Side-chain replacements in a nanobody against a beta/gamma crystallin domain protein

The target is a beta/gamma crystallin 'Greek key' domain-containing protein from Strophariaceae.

Target sequence: MHFTTKFSSLLLAIAASAFPAQAAVVSRHELAELSVVFFDDVSLTGASFSPDSLVQGVCNTLPGTWLDRAESVKVGPGFACTFFEFQGCEGPGTSLSGTVNELPMPSLYDNTESFSCNKQI

Starting nanobody sequence: QLQLVESGGGLVQAGGSLRLSCTASGSADAMGWFRQGPGKEREFVAYIIISDGSTYYADSVKGRFTISRDNAKNTLYLQMNSLKSEDTAVYYCAAKVFIERKTYNVWGKGTRVTVSS

This is the structural model for those sequences.
Amino acid sequence: MHFTTKFSSLLLAIAASAFPAQAAVVSRHELAELSVVFFDDVSLTGASFSPDSLVQGVCNTLPGTWLDRAESVKVGPGFACTFFEFQGCEGPGTSLSGTVNELPMPSLYDNTESFSCNKQI
Amino acid sequence: QLQLVESGGGLVQAGGSLRLSCTASGSADAMGWFRQGPGKEREFVAYIIISDGSTYYADSVKGRFTISRDNAKNTLYLQMNSLKSEDTAVYYCAAKVFIERKTYNVWGKGTRVTVSS
Repeated sequence: MHFTTKFSSLLLAIAASAFPAQAAVVSRHELAELSVVFFDDVSLTGASFSPDSLVQGVCNTLPGTWLDRAESVKVGPGFACTFFEFQGCEGPGTSLSGTVNELPMPSLYDNTESFSCNKQI
Repeated sequence: QLQLVESGGGLVQAGGSLRLSCTASGSADAMGWFRQGPGKEREFVAYIIISDGSTYYADSVKGRFTISRDNAKNTLYLQMNSLKSEDTAVYYCAAKVFIERKTYNVWGKGTRVTVSS
């Protein structure tokens, strides 16, 4: 009889390296390659929102509680995102990347409703 | 407070034309048209930035609709040509006012357009 299940050995992980590890690994590289975090205050402060399961080139309308609310954003490394004043990526768009301590005024500051992202080459 | 009053809605046959007007009680920095069809969400139609005259259109209306503004009359227009039954909606005028570092959004009450086939 083999006890092959991984213990809840978070406390014993180092000493228990002889135990078989059965953890399902979520590939952080796939999820971390495209990310955007919205903040409702400047300089990446205040409440935050990070959409899940982003796809390159696909328009994302922000949820109702985040429409016209973001004041700063962080775009994950290797990507640039275009942010729009209206839902469905309509109207004028502004491409931004990296850390944006204050969204452009007056177009996007407390006025962003949708976005789409693409890998930078 | 800025107020917007739409006019020019009505019944028109498919293939016809109609011009909507929106009179603003004061200055705006950008203005546009949105519409809401029966059982649908409100959707973007057209938008103009007042300072430089840049215009934006939804794909569904490009080449058929033209947004314009008469600064002297403080009036926004939407010229709608080659109308289709799918253009049937309540059309709302909207404006953005940029004060200090904030954007204020103002909406009209709407004007109904019905396109009969």

All structures and binding outcomes here are computed, and none is measured.

Design 1. The starting binder, which serves as the current lead, receives tryptophan in place of Ile49 and methionine in place of Phe98. Ile49 grazes target Pro92, and Phe98 rests against target Pro106. With these replacements, the binder is predicted to hold the target far less firmly. No reliable bound arrangement emerges. Added bulk at position 49 or loss of the ring at 98 could be responsible.

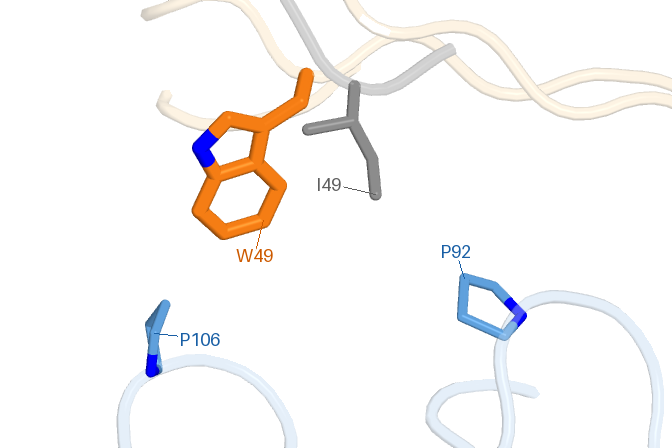
Tryptophan in place of binder Ile49, with the old side chain gray, the new one orange, and target Pro92 and Pro106 blue. The close-ups each come from a single predicted structure, whose polar contacts are dashed; the text counts only contacts that most of the models share.

Design 2. The binder carries phenylalanine in place of Lys96 and serine in place of Thr103. Lys96 lies against target Phe86 and hydrogen-bonds to target Asn111, while Thr103 touches Asn111 and hydrogen-bonds to the target backbone at Pro106. The pair is predicted to be strongly affinity-reducing. The binder has no dependable placement, and the loss of the lysine's amine cannot be separated here from that of the threonine's methyl group.

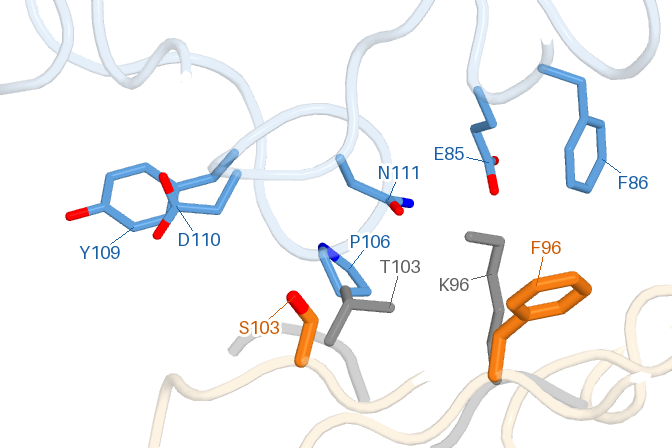
Phenylalanine and serine in place of binder Lys96 and Thr103, overlaid on the earlier pose with target Phe86, Pro106 and Asn111.

Design 3. Tyrosine in place of Phe98 adds a hydroxyl to the binder ring that meets target Pro106. Computed binding is weaker than for the current lead. The tyrosine keeps that contact and hydrogen-bonds to target Glu85, but the binder shifts and its Tyr47 leaves target Pro92. The new bond probably does not repay the disturbed packing.

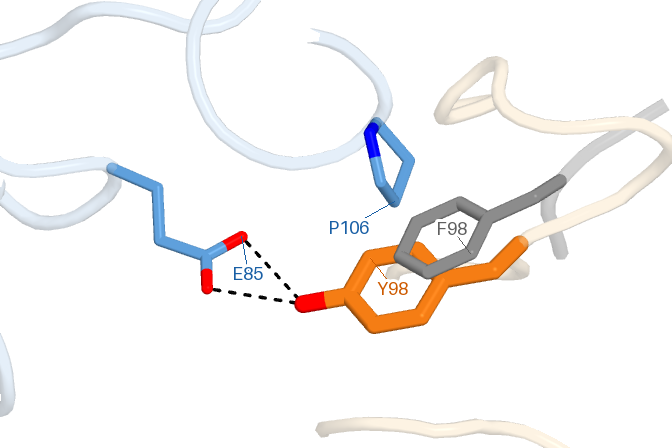
Tyrosine in place of binder Phe98, with target Glu85 and Pro106.

Design 4. The binder has phenylalanine in place of Arg101, which forms a salt bridge with target Glu102 and lies along target Met105. Predicted binding deteriorates sharply against the current lead. The complex takes no well-defined form. A ring might suit the methionine, but it cannot pair with the glutamate, which may explain the loss.

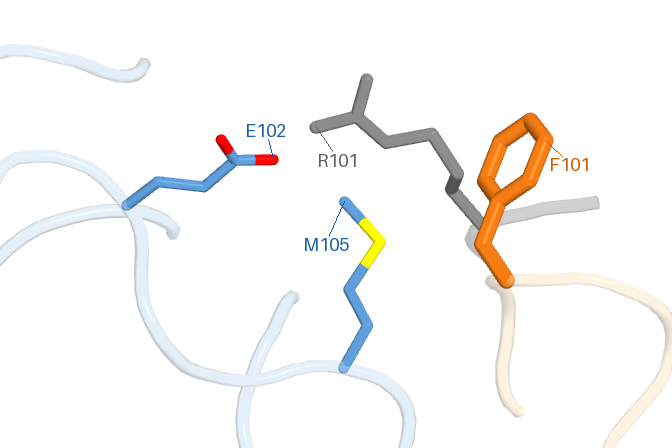
Phenylalanine in place of binder Arg101, with target Glu102 and Met105.

Design 5. Valine in place of Ile99 and phenylalanine in place of Tyr104 alter two binder residues with no persistent target contact. Following these replacements, the modelled complex shows severely impaired binding. Its geometry is uncertain, and direct contacts do not explain the result. One or both residues may support the shape of the binding loop.

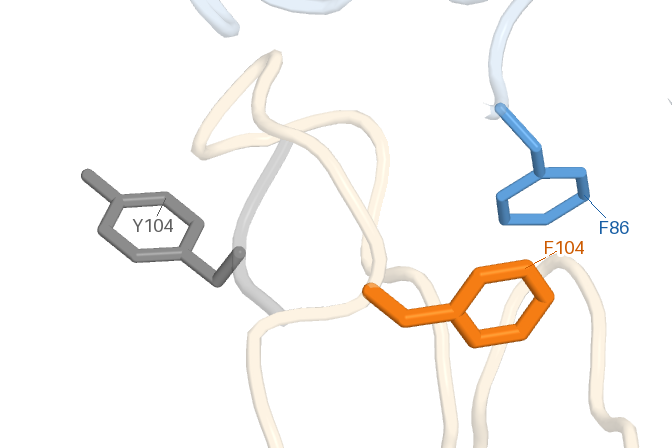
Phenylalanine in place of binder Tyr104, overlaid on the earlier pose with target Phe86.

Design 6. Phenylalanine in place of Lys96 now appears alone, changing the binder residue that touches target Phe86 and hydrogen-bonds to target Asn111. The change is predicted to hurt binding badly. No trustworthy complex results, so this replacement is enough to produce a loss like that of design 2. A rigid, uncharged ring seems a poor substitute for a flexible, positive hydrogen-bond donor.

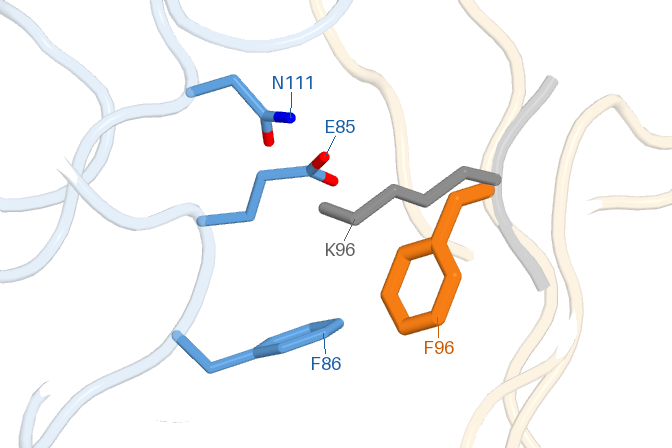
Phenylalanine in place of binder Lys96, overlaid on the earlier pose with target Glu85, Phe86 and Asn111.

Design 7. The binder takes isoleucine in place of Tyr56, which lies against target Gly91 and Pro92. With isoleucine, it is expected to hold the target much less firmly. Its position on the target is unresolved. Glycine and proline offer a surface well suited to a flat ring, which a branched side chain probably cannot cover as closely.

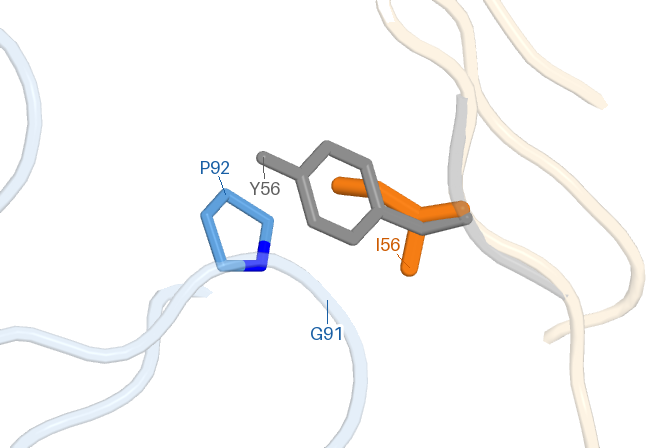
Isoleucine in place of binder Tyr56, overlaid on the earlier pose with target Gly91 and Pro92.

Design 8. The binder carries valine in place of Thr103 and lysine in place of Asn105. Thr103 hydrogen-bonds to the backbone of target Pro106 and touches target Asn111, whereas Asn105 only brushes target Asp68 and Asn111. The pair is predicted to be affinity-enhancing, and this design becomes the current lead. Val103 gives up the hydrogen bond but stays against Asn111. Lys105 forms salt bridges with target Asp68 and Glu113, and binder Lys96 gains one with target Glu85. Better charge pairing is a plausible cause, although neither replacement is tested alone.

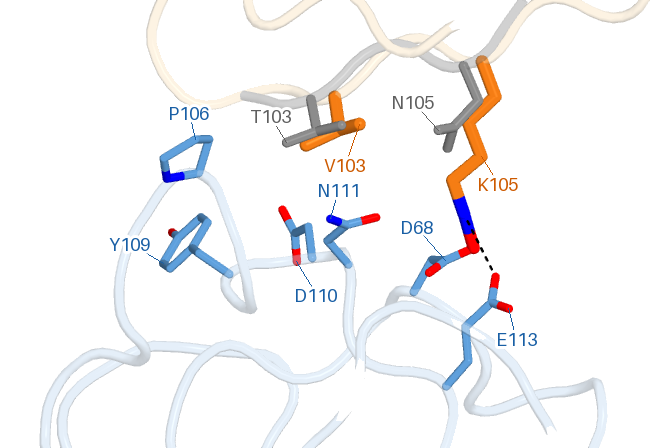
Valine and lysine in place of binder Thr103 and Asn105, with target Asp68, Pro106, Asn111 and Glu113.

Design 9. Isoleucine in place of Arg101 changes the binder residue that pairs with target Glu102 and touches target Met105. The computation gives far weaker binding. As with phenylalanine here, no credible bound structure appears, suggesting that hydrophobic contact cannot stand in for the arginine's salt bridge.

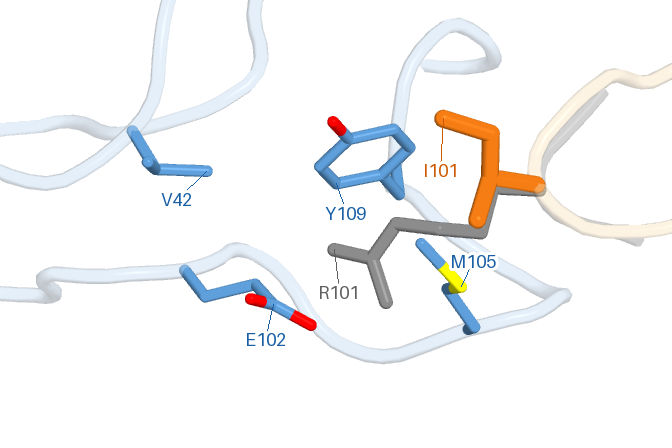
Isoleucine in place of binder Arg101, overlaid on the earlier pose with target Glu102, Met105 and Tyr109.

Design 10. The binder has valine in place of Phe98 and histidine in place of Lys105. In the current lead, Phe98 covers target Met105 and Pro106, and Lys105 pairs with target Asp68 and Glu113. Predicted binding deteriorates. Val98 reaches only Pro106, and His105 trades the salt bridges for a hydrogen bond to target Asn111. Binder Lys96 also loses its bond to Asn111 and its contact with target Phe86. Reduced nonpolar coverage and a mostly uncharged histidine may both contribute.

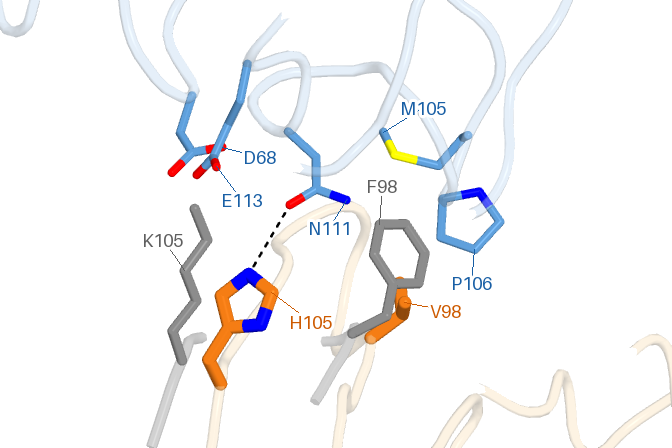
Valine and histidine in place of binder Phe98 and Lys105, with target Asp68, Met105, Pro106, Asn111 and Glu113.

Design 11. The binder receives asparagine in place of Tyr56 and lysine in place of Arg101. The tyrosine rests on target Gly91 and Pro92, and the arginine engages target Glu102 and Met105. Following these replacements, the modelled complex shows greatly impaired binding. No new contacts can be reliably assigned. Lysine preserves the charge, but the simultaneous loss of the ring leaves its adequacy at position 101 unknown.

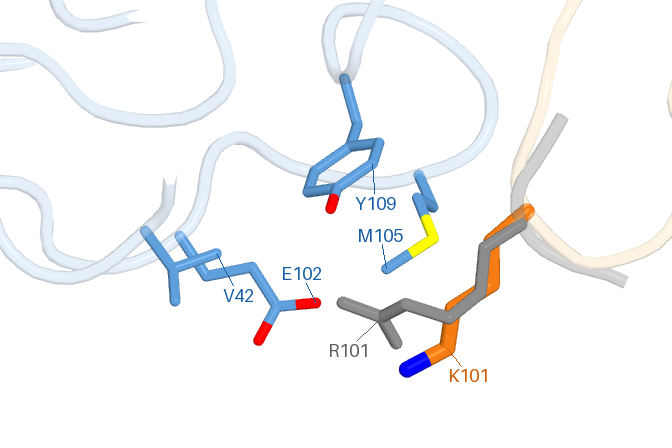
Lysine in place of binder Arg101, with target Val42, Glu102, Met105 and Tyr109.

Design 12. Valine in place of Tyr56 puts a small, branched side chain where the binder meets target Gly91 and Pro92. The change is predicted to hurt binding severely. The binder finds no settled orientation, as with isoleucine, which suggests that nonpolar character alone is insufficient here.

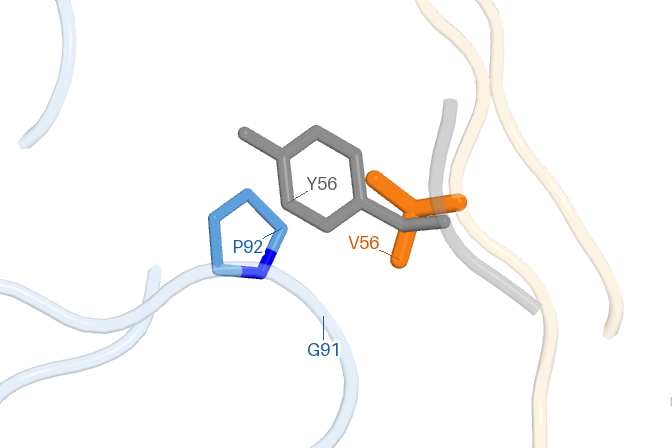
Valine in place of binder Tyr56, with target Gly91 and Pro92.

Design 13. The binder has tyrosine in place of both Lys96 and Val103. Lys96 pairs with target Glu85, touches target Phe86 and hydrogen-bonds to target Asn111, which Val103 also contacts. With the tyrosines, the binder is predicted to hold the target far less firmly. The bound geometry is undetermined. Lost charge, crowding near Asn111, or both could be responsible.

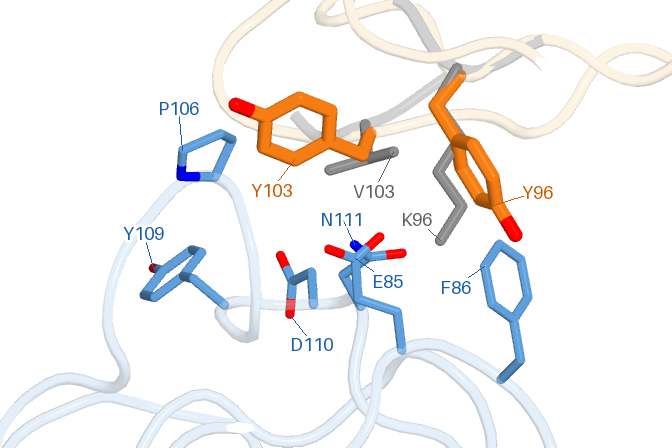
Tyrosines in place of binder Lys96 and Val103, overlaid on the earlier pose with target Glu85, Phe86, Pro106 and Asn111.

Design 14. Arginine in place of Lys96 changes the binder side chain that forms a salt bridge with target Glu85, meets target Phe86 and hydrogen-bonds to target Asn111. The replacement is predicted to be strongly affinity-enhancing, and this design becomes the current lead. Arg96 keeps the salt bridge and now lies against Glu85 and target Pro106 instead of Phe86 and Asn111. Binder Tyr47 also gains packing against Glu85. The longer side chain and its flat guanidinium group probably improve the fit around this glutamate while preserving the charge.

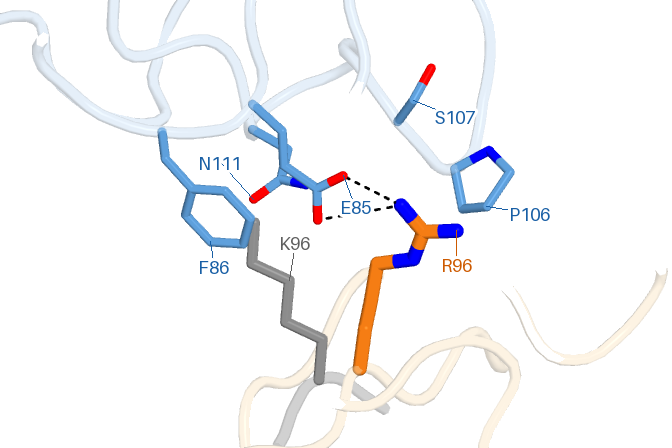
Arginine in place of binder Lys96, with target Glu85, Phe86, Pro106 and Asn111.

Design 15. The binder carries glycine in place of Ala30 and threonine in place of Lys105. Ala30 makes no lasting target contact, while Lys105 in the current lead hydrogen-bonds to target Asn111 and pairs with target Glu113. Computed binding is weaker. Neither new residue engages the target steadily. Binder Tyr47 loses its hold on target Glu85, and binder Phe44 leaves target Gly91, although binder Ile49 gains target Pro92 and binder Arg96 gains target Phe86 and Asn111. The missing salt bridge is a likely cause, but added flexibility from glycine cannot be excluded.

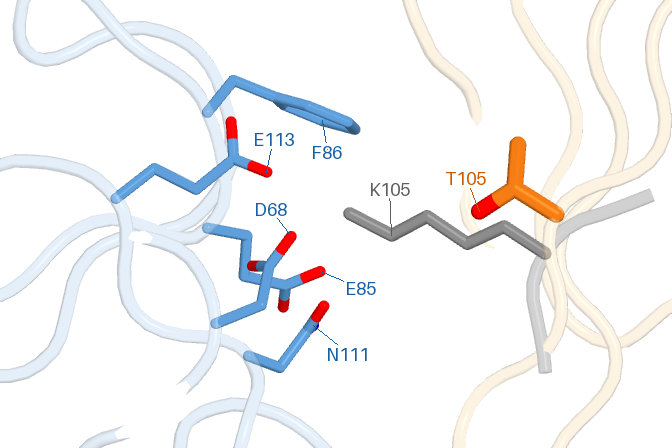
Threonine in place of binder Lys105, with target Asp68, Glu85, Asn111 and Glu113.

Design 16. The binder takes lysine in place of Tyr56, its contact with target Gly91 and Pro92. Predicted binding falls far below that of the current lead. Lys56 still touches both residues and adds a hydrogen bond to the Gly91 backbone. Binder Phe44 and Lys105 gain backbone-mediated hydrogen bonds with target Glu90 and Glu85, respectively, but Phe44 loses contact with target Phe86. The extra polar bonds apparently cannot compensate for lost aromatic packing.

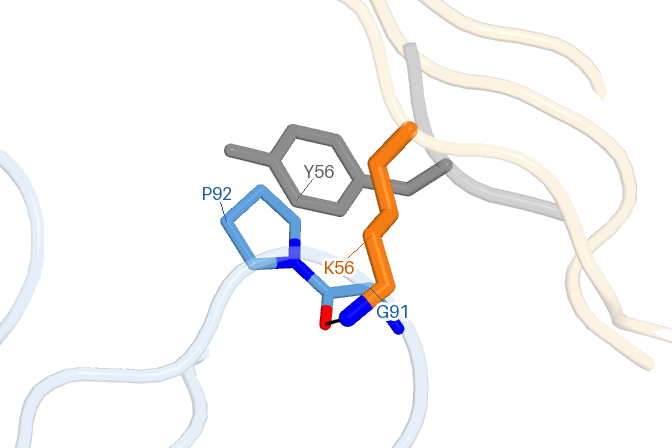
Lysine in place of binder Tyr56, with target Gly91 and Pro92.

Design 17. The binder has valine in place of Tyr47, which hydrogen-bonds to target Glu85 and sits against target Glu85, Phe86 and Pro92. Following this replacement, the modelled complex shows much poorer binding. Val47 retains only the Phe86 contact. It has no hydroxyl for the glutamate and is probably too short to span the patch.

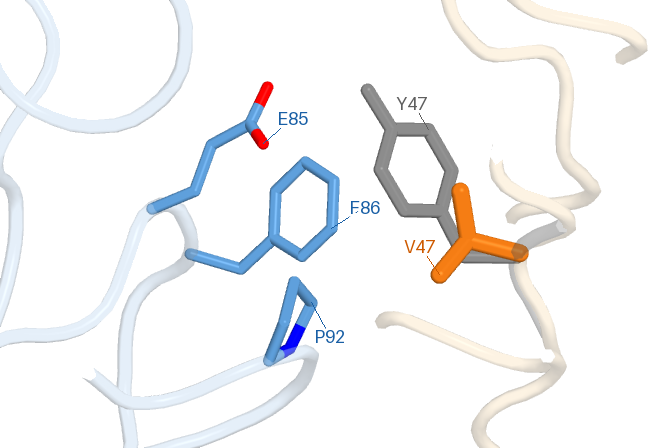
Valine in place of binder Tyr47, with target Glu85, Phe86 and Pro92.

Design 18. Threonine in place of Arg96 alters the binder residue that pairs with target Glu85 and leans on target Pro106. The change is predicted to hurt binding greatly. Thr96 scarcely reaches Glu85, while binder Phe98 parts from target Met105 and binder Val103 from target Pro106. A long, positive side chain appears both to supply the salt bridge and to help seat the neighbouring loop residues.

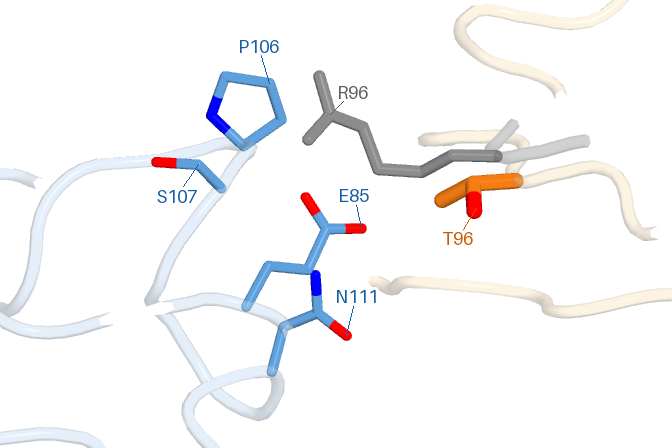
Threonine in place of binder Arg96, with target Glu85, Pro106, Ser107 and Asn111.

Design 19. The binder receives tryptophan in place of Val103, which touches target Pro106 and Asn111. With tryptophan, it is expected to hold the target far less firmly. Trp103 keeps only the Pro106 contact, and binder Lys105 loses its hydrogen bond to Asn111. The indole is probably too large for a site that accommodates threonine or valine.

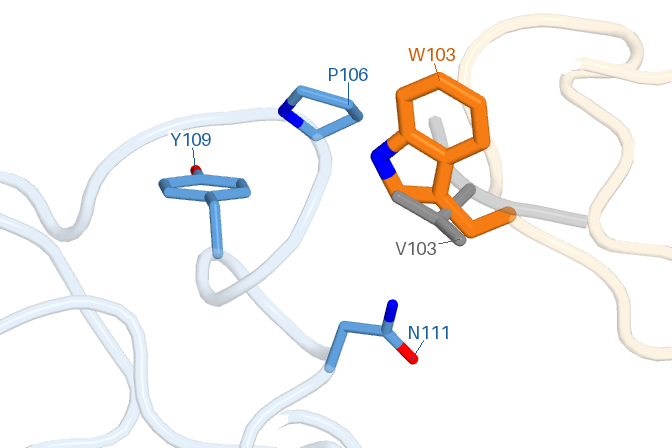
Tryptophan in place of binder Val103, with target Pro106, Tyr109 and Asn111.

The best design overall is design 14, with arginine in place of Lys96, valine in place of Thr103 and lysine in place of Asn105. Its predicted binding is far better than that of the starting nanobody, and its interface is modelled with confidence.

Final nanobody sequence: QLQLVESGGGLVQAGGSLRLSCTASGSADAMGWFRQGPGKEREFVAYIIISDGSTYYADSVKGRFTISRDNAKNTLYLQMNSLKSEDTAVYYCAARVFIERKVYKVWGKGTRVTVSS

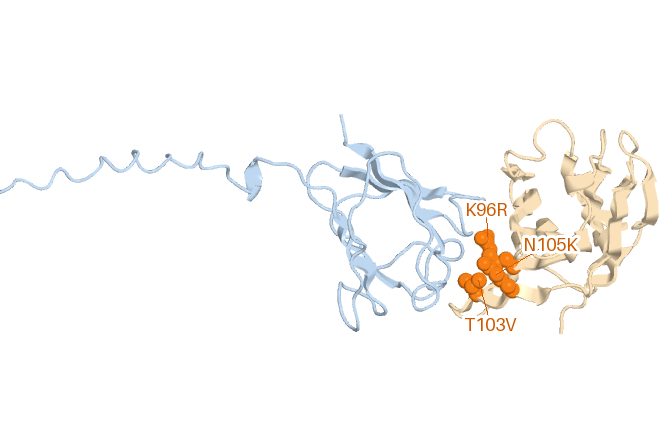
The whole final complex, with the target pale blue, the binder pale orange and the side chains that differ from the start as orange spheres.

The predictions favor a binder that meets this largely loop-built, acidic site with long, positive side chains. Binder position 96 pairs with target Glu85, where arginine is much preferred to lysine. Binder Arg101 pairs with target Glu102, and binder Lys105 with target Glu113, although the evidence for position 105 comes only from paired replacements.

They also favor aromatic rings on the surfaces between those charges. Binder Phe34 and Phe44, neither of which is varied, meet target Phe86. Binder Tyr47 spans target Glu85, Phe86 and Pro92, binder Tyr56 covers target Gly91 and Pro92, and binder Phe98 rests on target Met105 and Pro106. Binder position 103 is best kept compact, as valine is, beside target Pro106 and Asn111.

The predictions weigh against uncharged residues at binder positions 96 and 101, loss of the rings at 47 and 56, an added hydroxyl at 98 and a bulky ring at 103. They also suggest caution with binder Ile99 and Tyr104 despite their lack of steady contact, and with any new hydrogen bond that comes at the expense of existing packing.